Mutating a nanobody against an acyl carrier protein

The target is an acyl carrier protein from Desulfovibrionaceae: MQQKTPEEFLQFLADVLMYDEAPLAMQEPFPALVFDSTGKLMLAAAVEQEYGFSLSLDDLVSCRTPGEVYELINKRA

The starting nanobody, numbered sequentially along the chain, is: QVQLVESGGGLVQAGGSLRLSCAASGRTRYINAYGWFRQAPGKERESVAAINWNSGDTHYADSVKGRFTISRDNSKNTVYLQMNSLKPEDTAVYYCAAVPFPLPFVEGNVRYWGQGTQVTVSS

The two are predicted to dock like this:
């Protein structure tokens, strides 16, 4: 699976979470209502579809920023 | 953003047919399902029919089974609701709706709504 650039990854997150009120940033915390339990479920499902491996909600609970999710995904790729 | 544009509503006599269309545009890659809700005057909005975009699986409210058919045209990114054997109780505003992957098609998960199209079935 091809690794996304940071910019491509931020766009992937925005598409998956259906968030377009403001640009996401690698080093800024997710807006709270965007990355709640539902948002994490949506992201885990999209990652499995795009990358072919499973993330649990527990994997995502420790992530506060898009950058932390990006690193988690890259470790498992 | 995803935009949903409905068409095909109108006035029809009982026993007649109408076909509703819902054209989806924008960033639709992570939409799990499209479908229709309806709301009659003085009633709560209810689910009518849904189609899972990737699998093609369909679901219907009991009140419309056998009379309504939901379908899709992937090339036009469009969902259709064929409504046959219409009854006065089918009179309502019909709303196209979309839910994000992988959520089920229920009102609380709807992220995008169409503007609504009136269907009126006269006796």
């Amino acid at each position: 699976m091809q690794q996304k650039t940071p910019e491509e990854f931020l766009q992937f997150l925005a598409d998956v979470l259906m968030y377009d009120e403001a640009p996401l940033a690698m080093q800024e915390p997710f807006p709270a209502l965007v990355f709640d339990s539902t948002g994490k479920l949506m992201l885990a499902a999209a990652v499995e579809q795009e990358y072919g491996f499973s993330l649990s909600l527990d994997d995502l609970v420790s992530c506060r920023t898009p950058g932390e999710v990006y690193e988690l995904i890259n470790k498992r790729a | 953003q995803v935009q949903l544009v409905e068409s095909g509503g109108g006035l029809v006599q009982a026993g007649g047919s109408l076909r509703l269309s819902c054209a989806a545009s924008g960033r639709t890659r992570y939409i799990n399902a499209y479908g229709w809700f309806r709301q009659a005057p003085g009633k709560e909005r209810e689910s009518v029919a849904a189609i899972n975009w990737n699998s093609g699986d369909t679901h219907y409210a009991d009140s419309v089974k056998g009379r309504f058919t939901i379908s899709r045209d992937n090339s036009k990114n469009t969902v259709y609701l064929q409504m046959n054997s219409l009854k006065p109780e089918d009179t309502a505003v019909y709303y196209c709706a979309a839910v994000p992957f992988p959520l089920p098609f229920v009102e609380g998960n709807v992220r995008y709504w169409g503007q609504g199209t009136q269907v009126t079935v006269s006796s």

All structures and outcomes here are computed, and none has been checked by experiment.

The first trial is Pro102His + Tyr112Phe, both in the binder's CDR3. Pro102 rests against the target's Leu41, Met42 and Ala45, and Tyr112 against its Met18. With these mutations, the predicted complex seems far more loosely bound, and the binder has no reliable placement. A polar histidine may suit that hydrophobic helix poorly, but the loss of the tyrosine hydroxyl could also contribute.

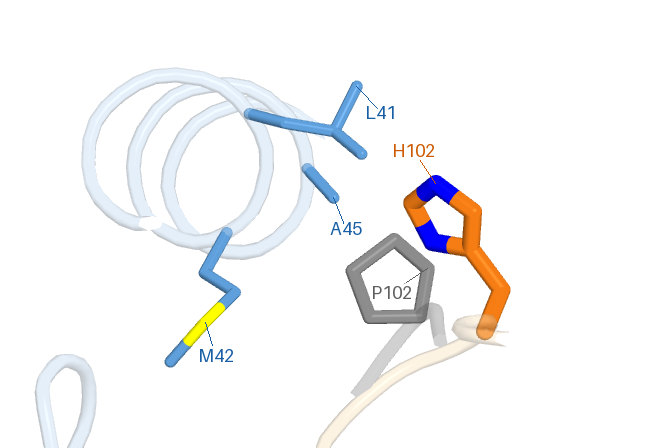
Pro102His overlaid on the parent's pose near target Leu41, Met42 and Ala45, with the old side chain gray, the new one orange and target residues blue. Each close-up shows one of several predicted models, with close polar atoms joined by dashes; only those that persist from model to model count as bonds in the text.

Ser55Gly removes a CDR2 side chain that has no consistent contact with the target. With it in place, the binder is predicted to roughly match the parent sequence, which is retained. Glycine makes no steady contact either, so this position probably matters little to the interface.

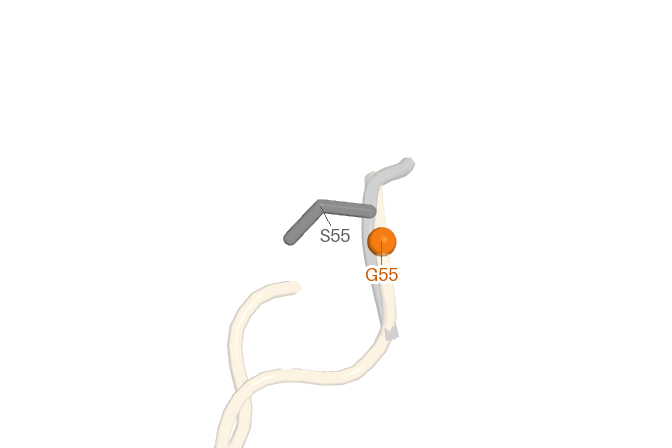
Ser55Gly, with no target residue close enough to draw.

Leu103Pro changes a CDR3 residue that lies against the target's Thr38 and Met42. It leaves the nanobody a much weaker predicted binder, without a well-defined pose. Proline shortens the hydrophobic reach and restricts the backbone directly after Pro102, and either could disturb the loop's fit.

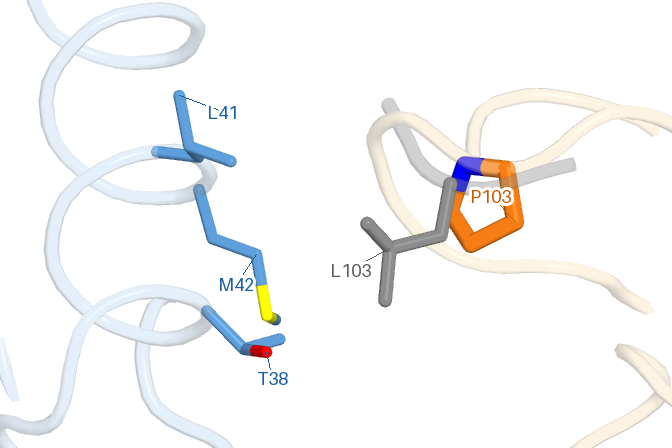
Leu103Pro near target Thr38, Leu41 and Met42.

Tyr30Lys replaces a CDR1 ring that contacts the target's Phe12, Asp15, Val16 and Ala46 and hydrogen-bonds to its Glu50. With lysine here, the modelled complex seems much more loosely bound, and its arrangement is uncertain. Despite the nearby acids, a flexible, charged chain is probably a poor substitute for a ring covering hydrophobic surface.

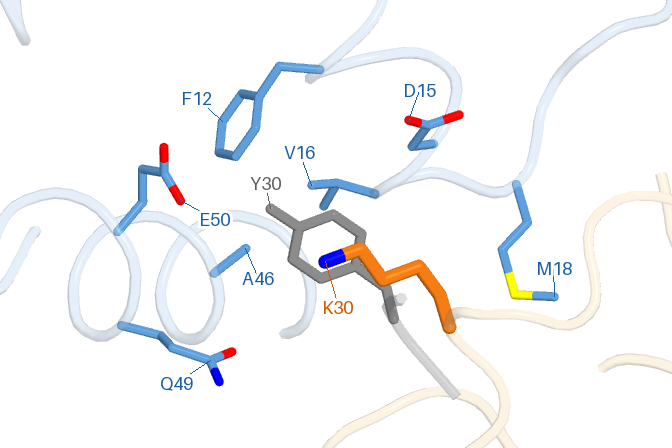
Tyr30Lys among target Phe12, Asp15, Val16, Ala46 and Glu50.

Next door in CDR1, Arg29Met alters a residue that forms a salt bridge with the target's Glu50. With methionine in place, the binder is predicted to fall far short of the parent sequence, and no convincing pose emerges. Methionine is long but neutral, which suggests that positive charge matters beside this acidic patch.

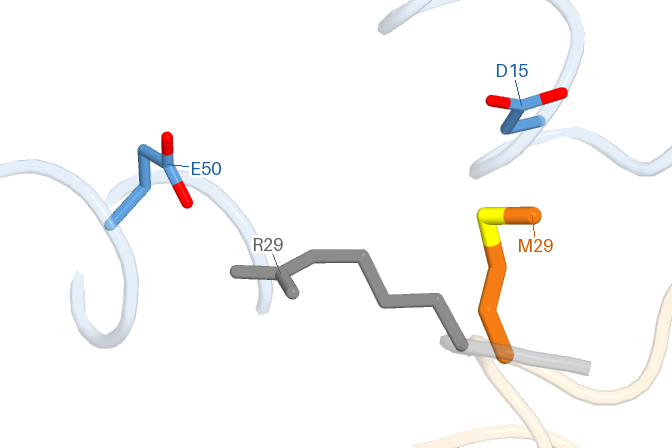
Arg29Met near target Asp15 and Glu50.

Tyr30Val + Arg111Trp changes both the CDR1 ring lying on the target's Phe12 and Val16 and a CDR3 arginine that touches its Met18. The pair leaves the nanobody a far weaker binder in the prediction, with no dependable pose. Lost packing at 30 or added bulk at 111 could be responsible.

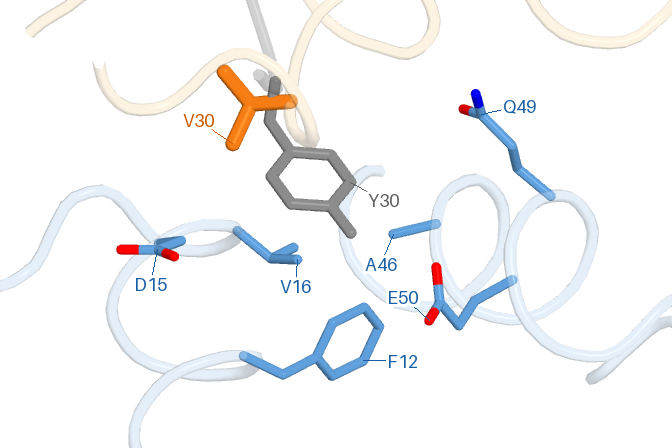
Tyr30Val, from the double mutant, near target Phe12, Asp15, Val16 and Ala46.

Tyr30Val is then tried alone, again removing the ring and its hydrogen bond to the target's Glu50. The computed complex seems far more loosely bound, and the pose is unresolved. This mutation is therefore enough to produce a large loss without Arg111Trp. Valine is hydrophobic, but probably too short to span the surface that tyrosine covers.

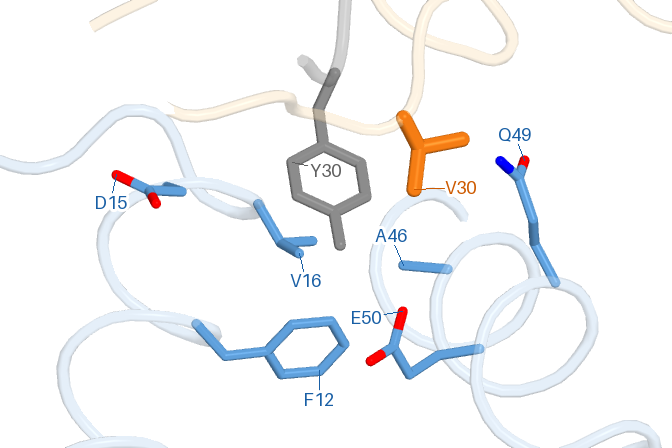
Tyr30Val near target Phe12, Val16, Ala46 and Glu50.

Ile31Tyr enlarges a CDR1 residue that leans on Met18, in a loop of the target. With tyrosine in place, the binder is expected to underperform the parent sequence, plainly though less severely than in the other losses so far. Its placement is uncertain, and the ring may simply be too large for the space beside Met18.

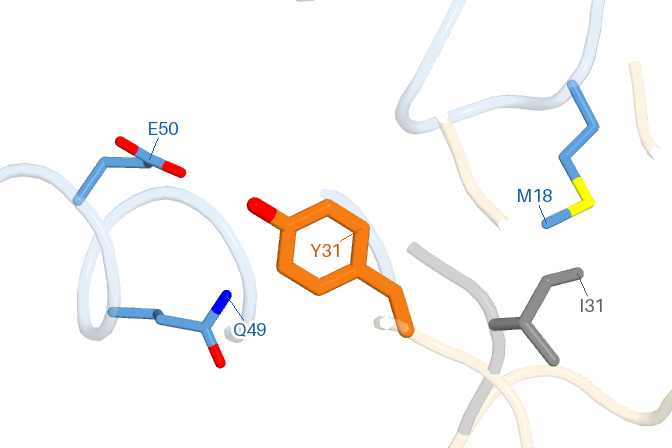
Ile31Tyr overlaid on the parent's pose near target Met18, Gln49 and Glu50.

Tyr30Arg + Tyr112Trp replaces the CDR1 tyrosine on the target's Phe12 and Val16 and the CDR3 tyrosine on its Met18. This leaves the nanobody a much weaker predicted binder that cannot be placed with confidence. Arginine plausibly shares lysine's drawbacks at 30, though the tryptophan's part cannot be separated out.

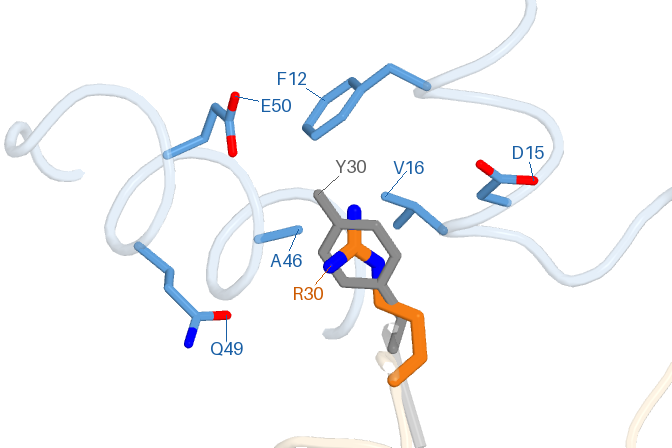
Tyr30Arg near target Phe12, Asp15, Val16 and Glu50.

Tyr30Asn + Phe101Met removes two aromatic rings, the CDR1 tyrosine and a CDR3 phenylalanine that sits on the target's Ala45. With both mutations, the predicted complex seems far more loosely bound and has no settled geometry. Neither can be blamed alone, but every replacement of Tyr30 so far fits a need for a broad ring there.

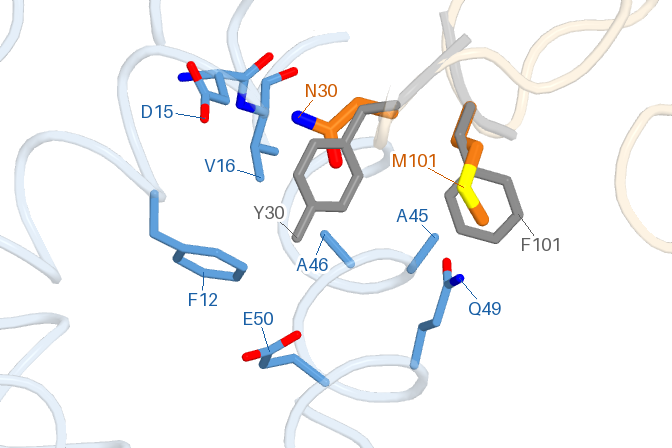
Tyr30Asn + Phe101Met near target Phe12, Val16, Ala45 and Ala46.

Pro100Trp changes a CDR3 residue that touches both Met18 and Met42 of the target. With it in place, the binder is predicted to do far worse than the parent sequence, and the pose becomes unreliable. The large indole probably crowds the methionines, and the loop may also miss proline's rigidity.

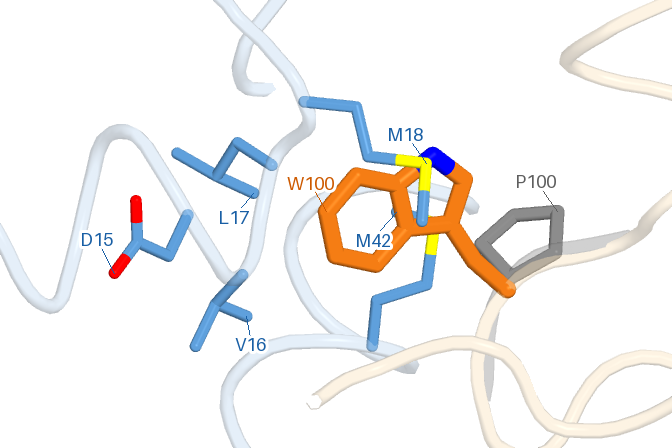
Pro100Trp overlaid on the parent's pose near target Val16, Leu17, Met18 and Met42.

Trp53Lys swaps a CDR2 residue that makes no lasting contact with the target. It leaves the nanobody a stronger predicted binder, and this variant becomes the parent sequence. Lysine makes no steady contact either, so the contacts do not explain the gain. Longer-range attraction to an acidic target is one possibility.

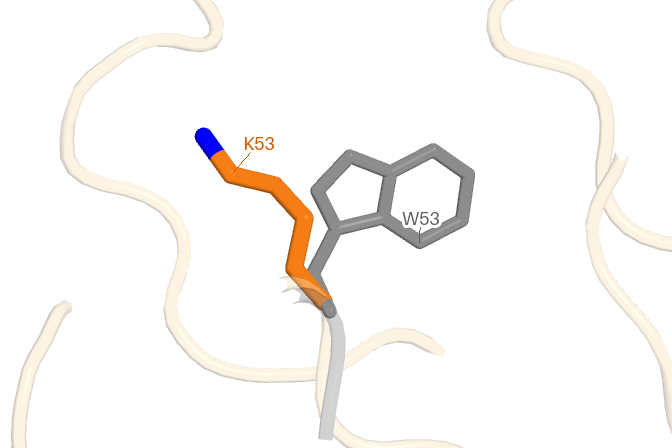
Trp53Lys, with no target residue near enough to show.

Val106Thr + Arg111Met makes two changes in CDR3. Val106 has no regular target contact, while Arg111 in the current parent touches the target's Met18 and hydrogen-bonds to the backbone of its Leu17. With the pair, the modelled complex seems much more tightly bound, and both mutations join Trp53Lys in the parent sequence.

Thr106 still makes no steady contact, but Met111 now packs against the target's Met42. The binder's Gln1 gains a backbone-to-backbone hydrogen bond with Met18, and its Arg27 gains packing on Ala14 and Met18. Meanwhile Arg29 loses its salt bridge to Glu50, Pro100 leaves Met18 and Pro102 leaves Met42. A neutral, flexible side chain at 111 may suit the target's methionines and let the binder settle differently, but neither mutation is tried alone, so the credit belongs to the pair.

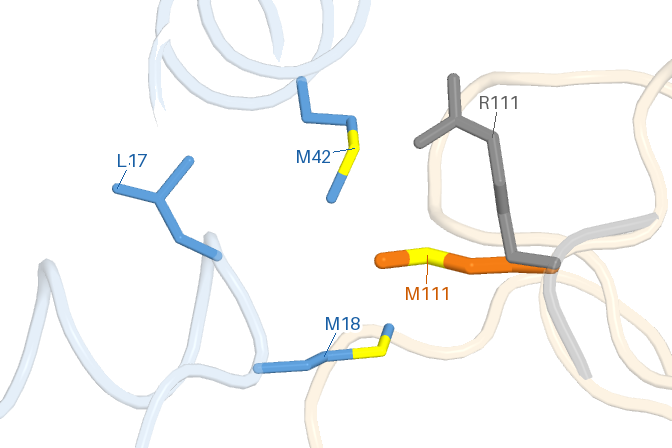
Arg111Met near target Leu17, Met18 and Met42, with the old binder overlaid on the new pose.

Arg27Phe + Phe101Pro involves CDR1 and CDR3. The binder's Arg27 now forms salt bridges with the target's Asp15 and Asp20, hydrogen-bonds to the Tyr19 backbone and packs against Ala14, Met18 and Asp20. Its Phe101 covers Ala45, Ala46 and Gln49. With both mutations in place, the binder is predicted to trail the parent sequence by a wide margin and lacks a trustworthy pose. Phenylalanine cannot supply arginine's polar bonds and proline offers little of the ring's surface, so either could be costly.

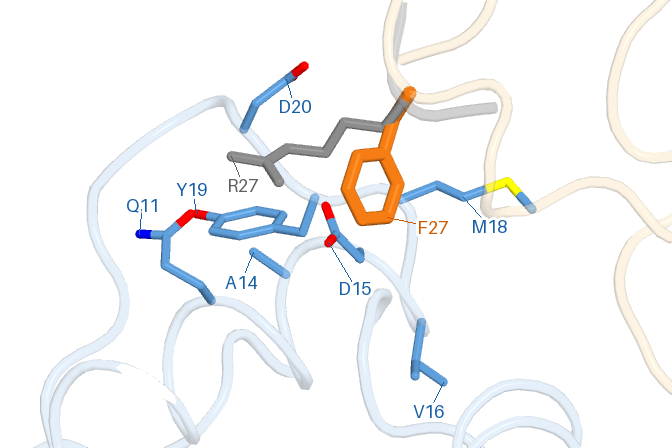
Arg27Phe overlaid on the parent's pose near target Ala14, Asp15, Met18, Tyr19 and Asp20.

Phe101Leu changes only the CDR3 ring lying across the target's Ala45, Ala46 and Gln49. It leaves the nanobody a far weaker predicted binder. Leucine keeps Ala45 and Gln49 but misses Ala46. Elsewhere, the binder's Gln1 loses its backbone hydrogen bonds to Met18 and Asp20, and Arg27 trades packing on Ala14 for Asp15. Arg29 regains Glu50 and Pro102 regains Met42, partly restoring the earlier arrangement. A flat ring probably covers the small alanines better than leucine does and helps hold the whole binder in position.

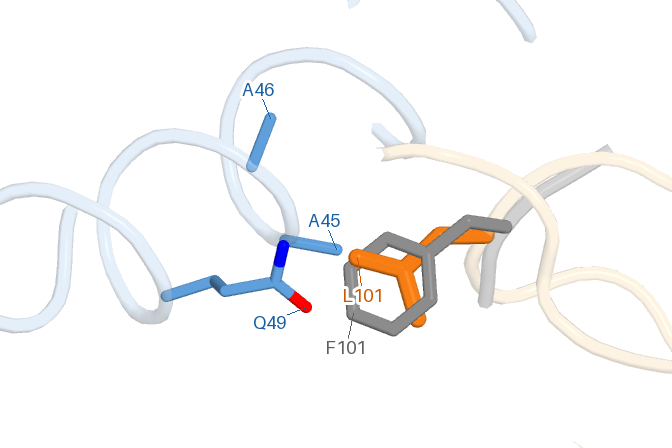
Phe101Leu near target Ala45, Ala46 and Gln49.

Arg27Tyr + Pro102Arg replaces the CDR1 arginine bridging the target's Asp15 and Asp20 and the CDR3 proline resting on its Ala45. With these mutations, the computed complex seems far more loosely bound, with no clear pose. Tyrosine cannot form the salt bridges, and arginine brings bulk and charge to a hydrophobic spot. Either or both may account for the loss.

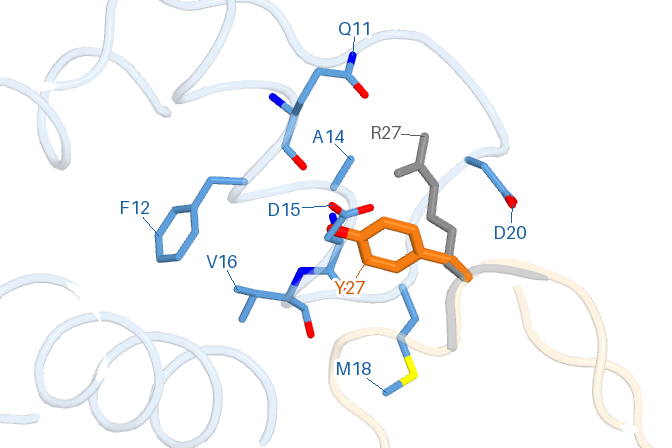
Arg27Tyr overlaid on the parent's pose near target Ala14, Asp15, Met18 and Asp20.

The best design overall carries Trp53Lys + Val106Thr + Arg111Met. It is predicted to bind far better than the starting nanobody, and its interface is modelled with confidence.

Its sequence is: QVQLVESGGGLVQAGGSLRLSCAASGRTRYINAYGWFRQAPGKERESVAAINKNSGDTHYADSVKGRFTISRDNSKNTVYLQMNSLKPEDTAVYYCAAVPFPLPFTEGNVMYWGQGTQVTVSS

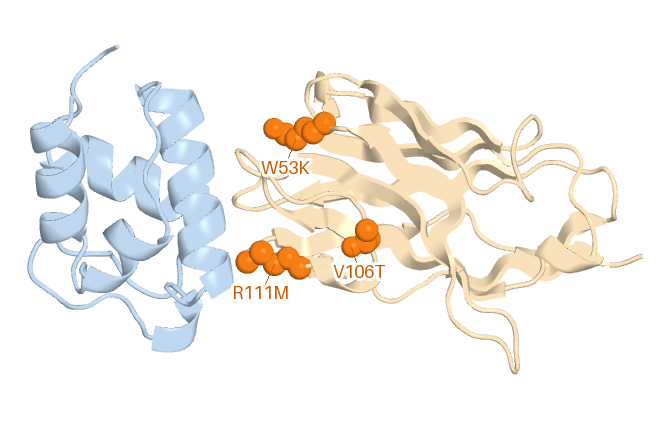
The final complex, with the target pale blue, the binder pale orange and the side chains that differ from the start as orange spheres.

Against this target, the predictions favor aromatic rings on the helices, with positive charge alongside. The binder's Tyr30 covers the target's Phe12, Asp15, Val16 and Ala46, and Phe101 covers Ala45, Ala46 and Gln49. Arg27 pairs with Asp15 and Asp20, while Arg29 pairs with Asp15 in the best design and Glu50 at the start, so its charge may matter more than its partner.

Around the target's Met18, Leu41, Met42 and Ala45, the predictions favor largely hydrophobic side chains: Ile31, Pro100, Pro102, Leu103, Met111 and Tyr112. The binder's Gln1 adds backbone hydrogen bonds to Met18 and Asp20. Lys53 and Thr106 are worth keeping although neither makes steady contact, with Thr106 and Met111 supported only as a pair.

The changes to avoid, as modelled, are giving up the ring at 30 or 101, neutralizing 29, putting a bulky aromatic at 31 or 100, and placing proline at 103. Replacing Arg27, Pro102 or Tyr112 also looks risky, although that evidence comes only from double mutants.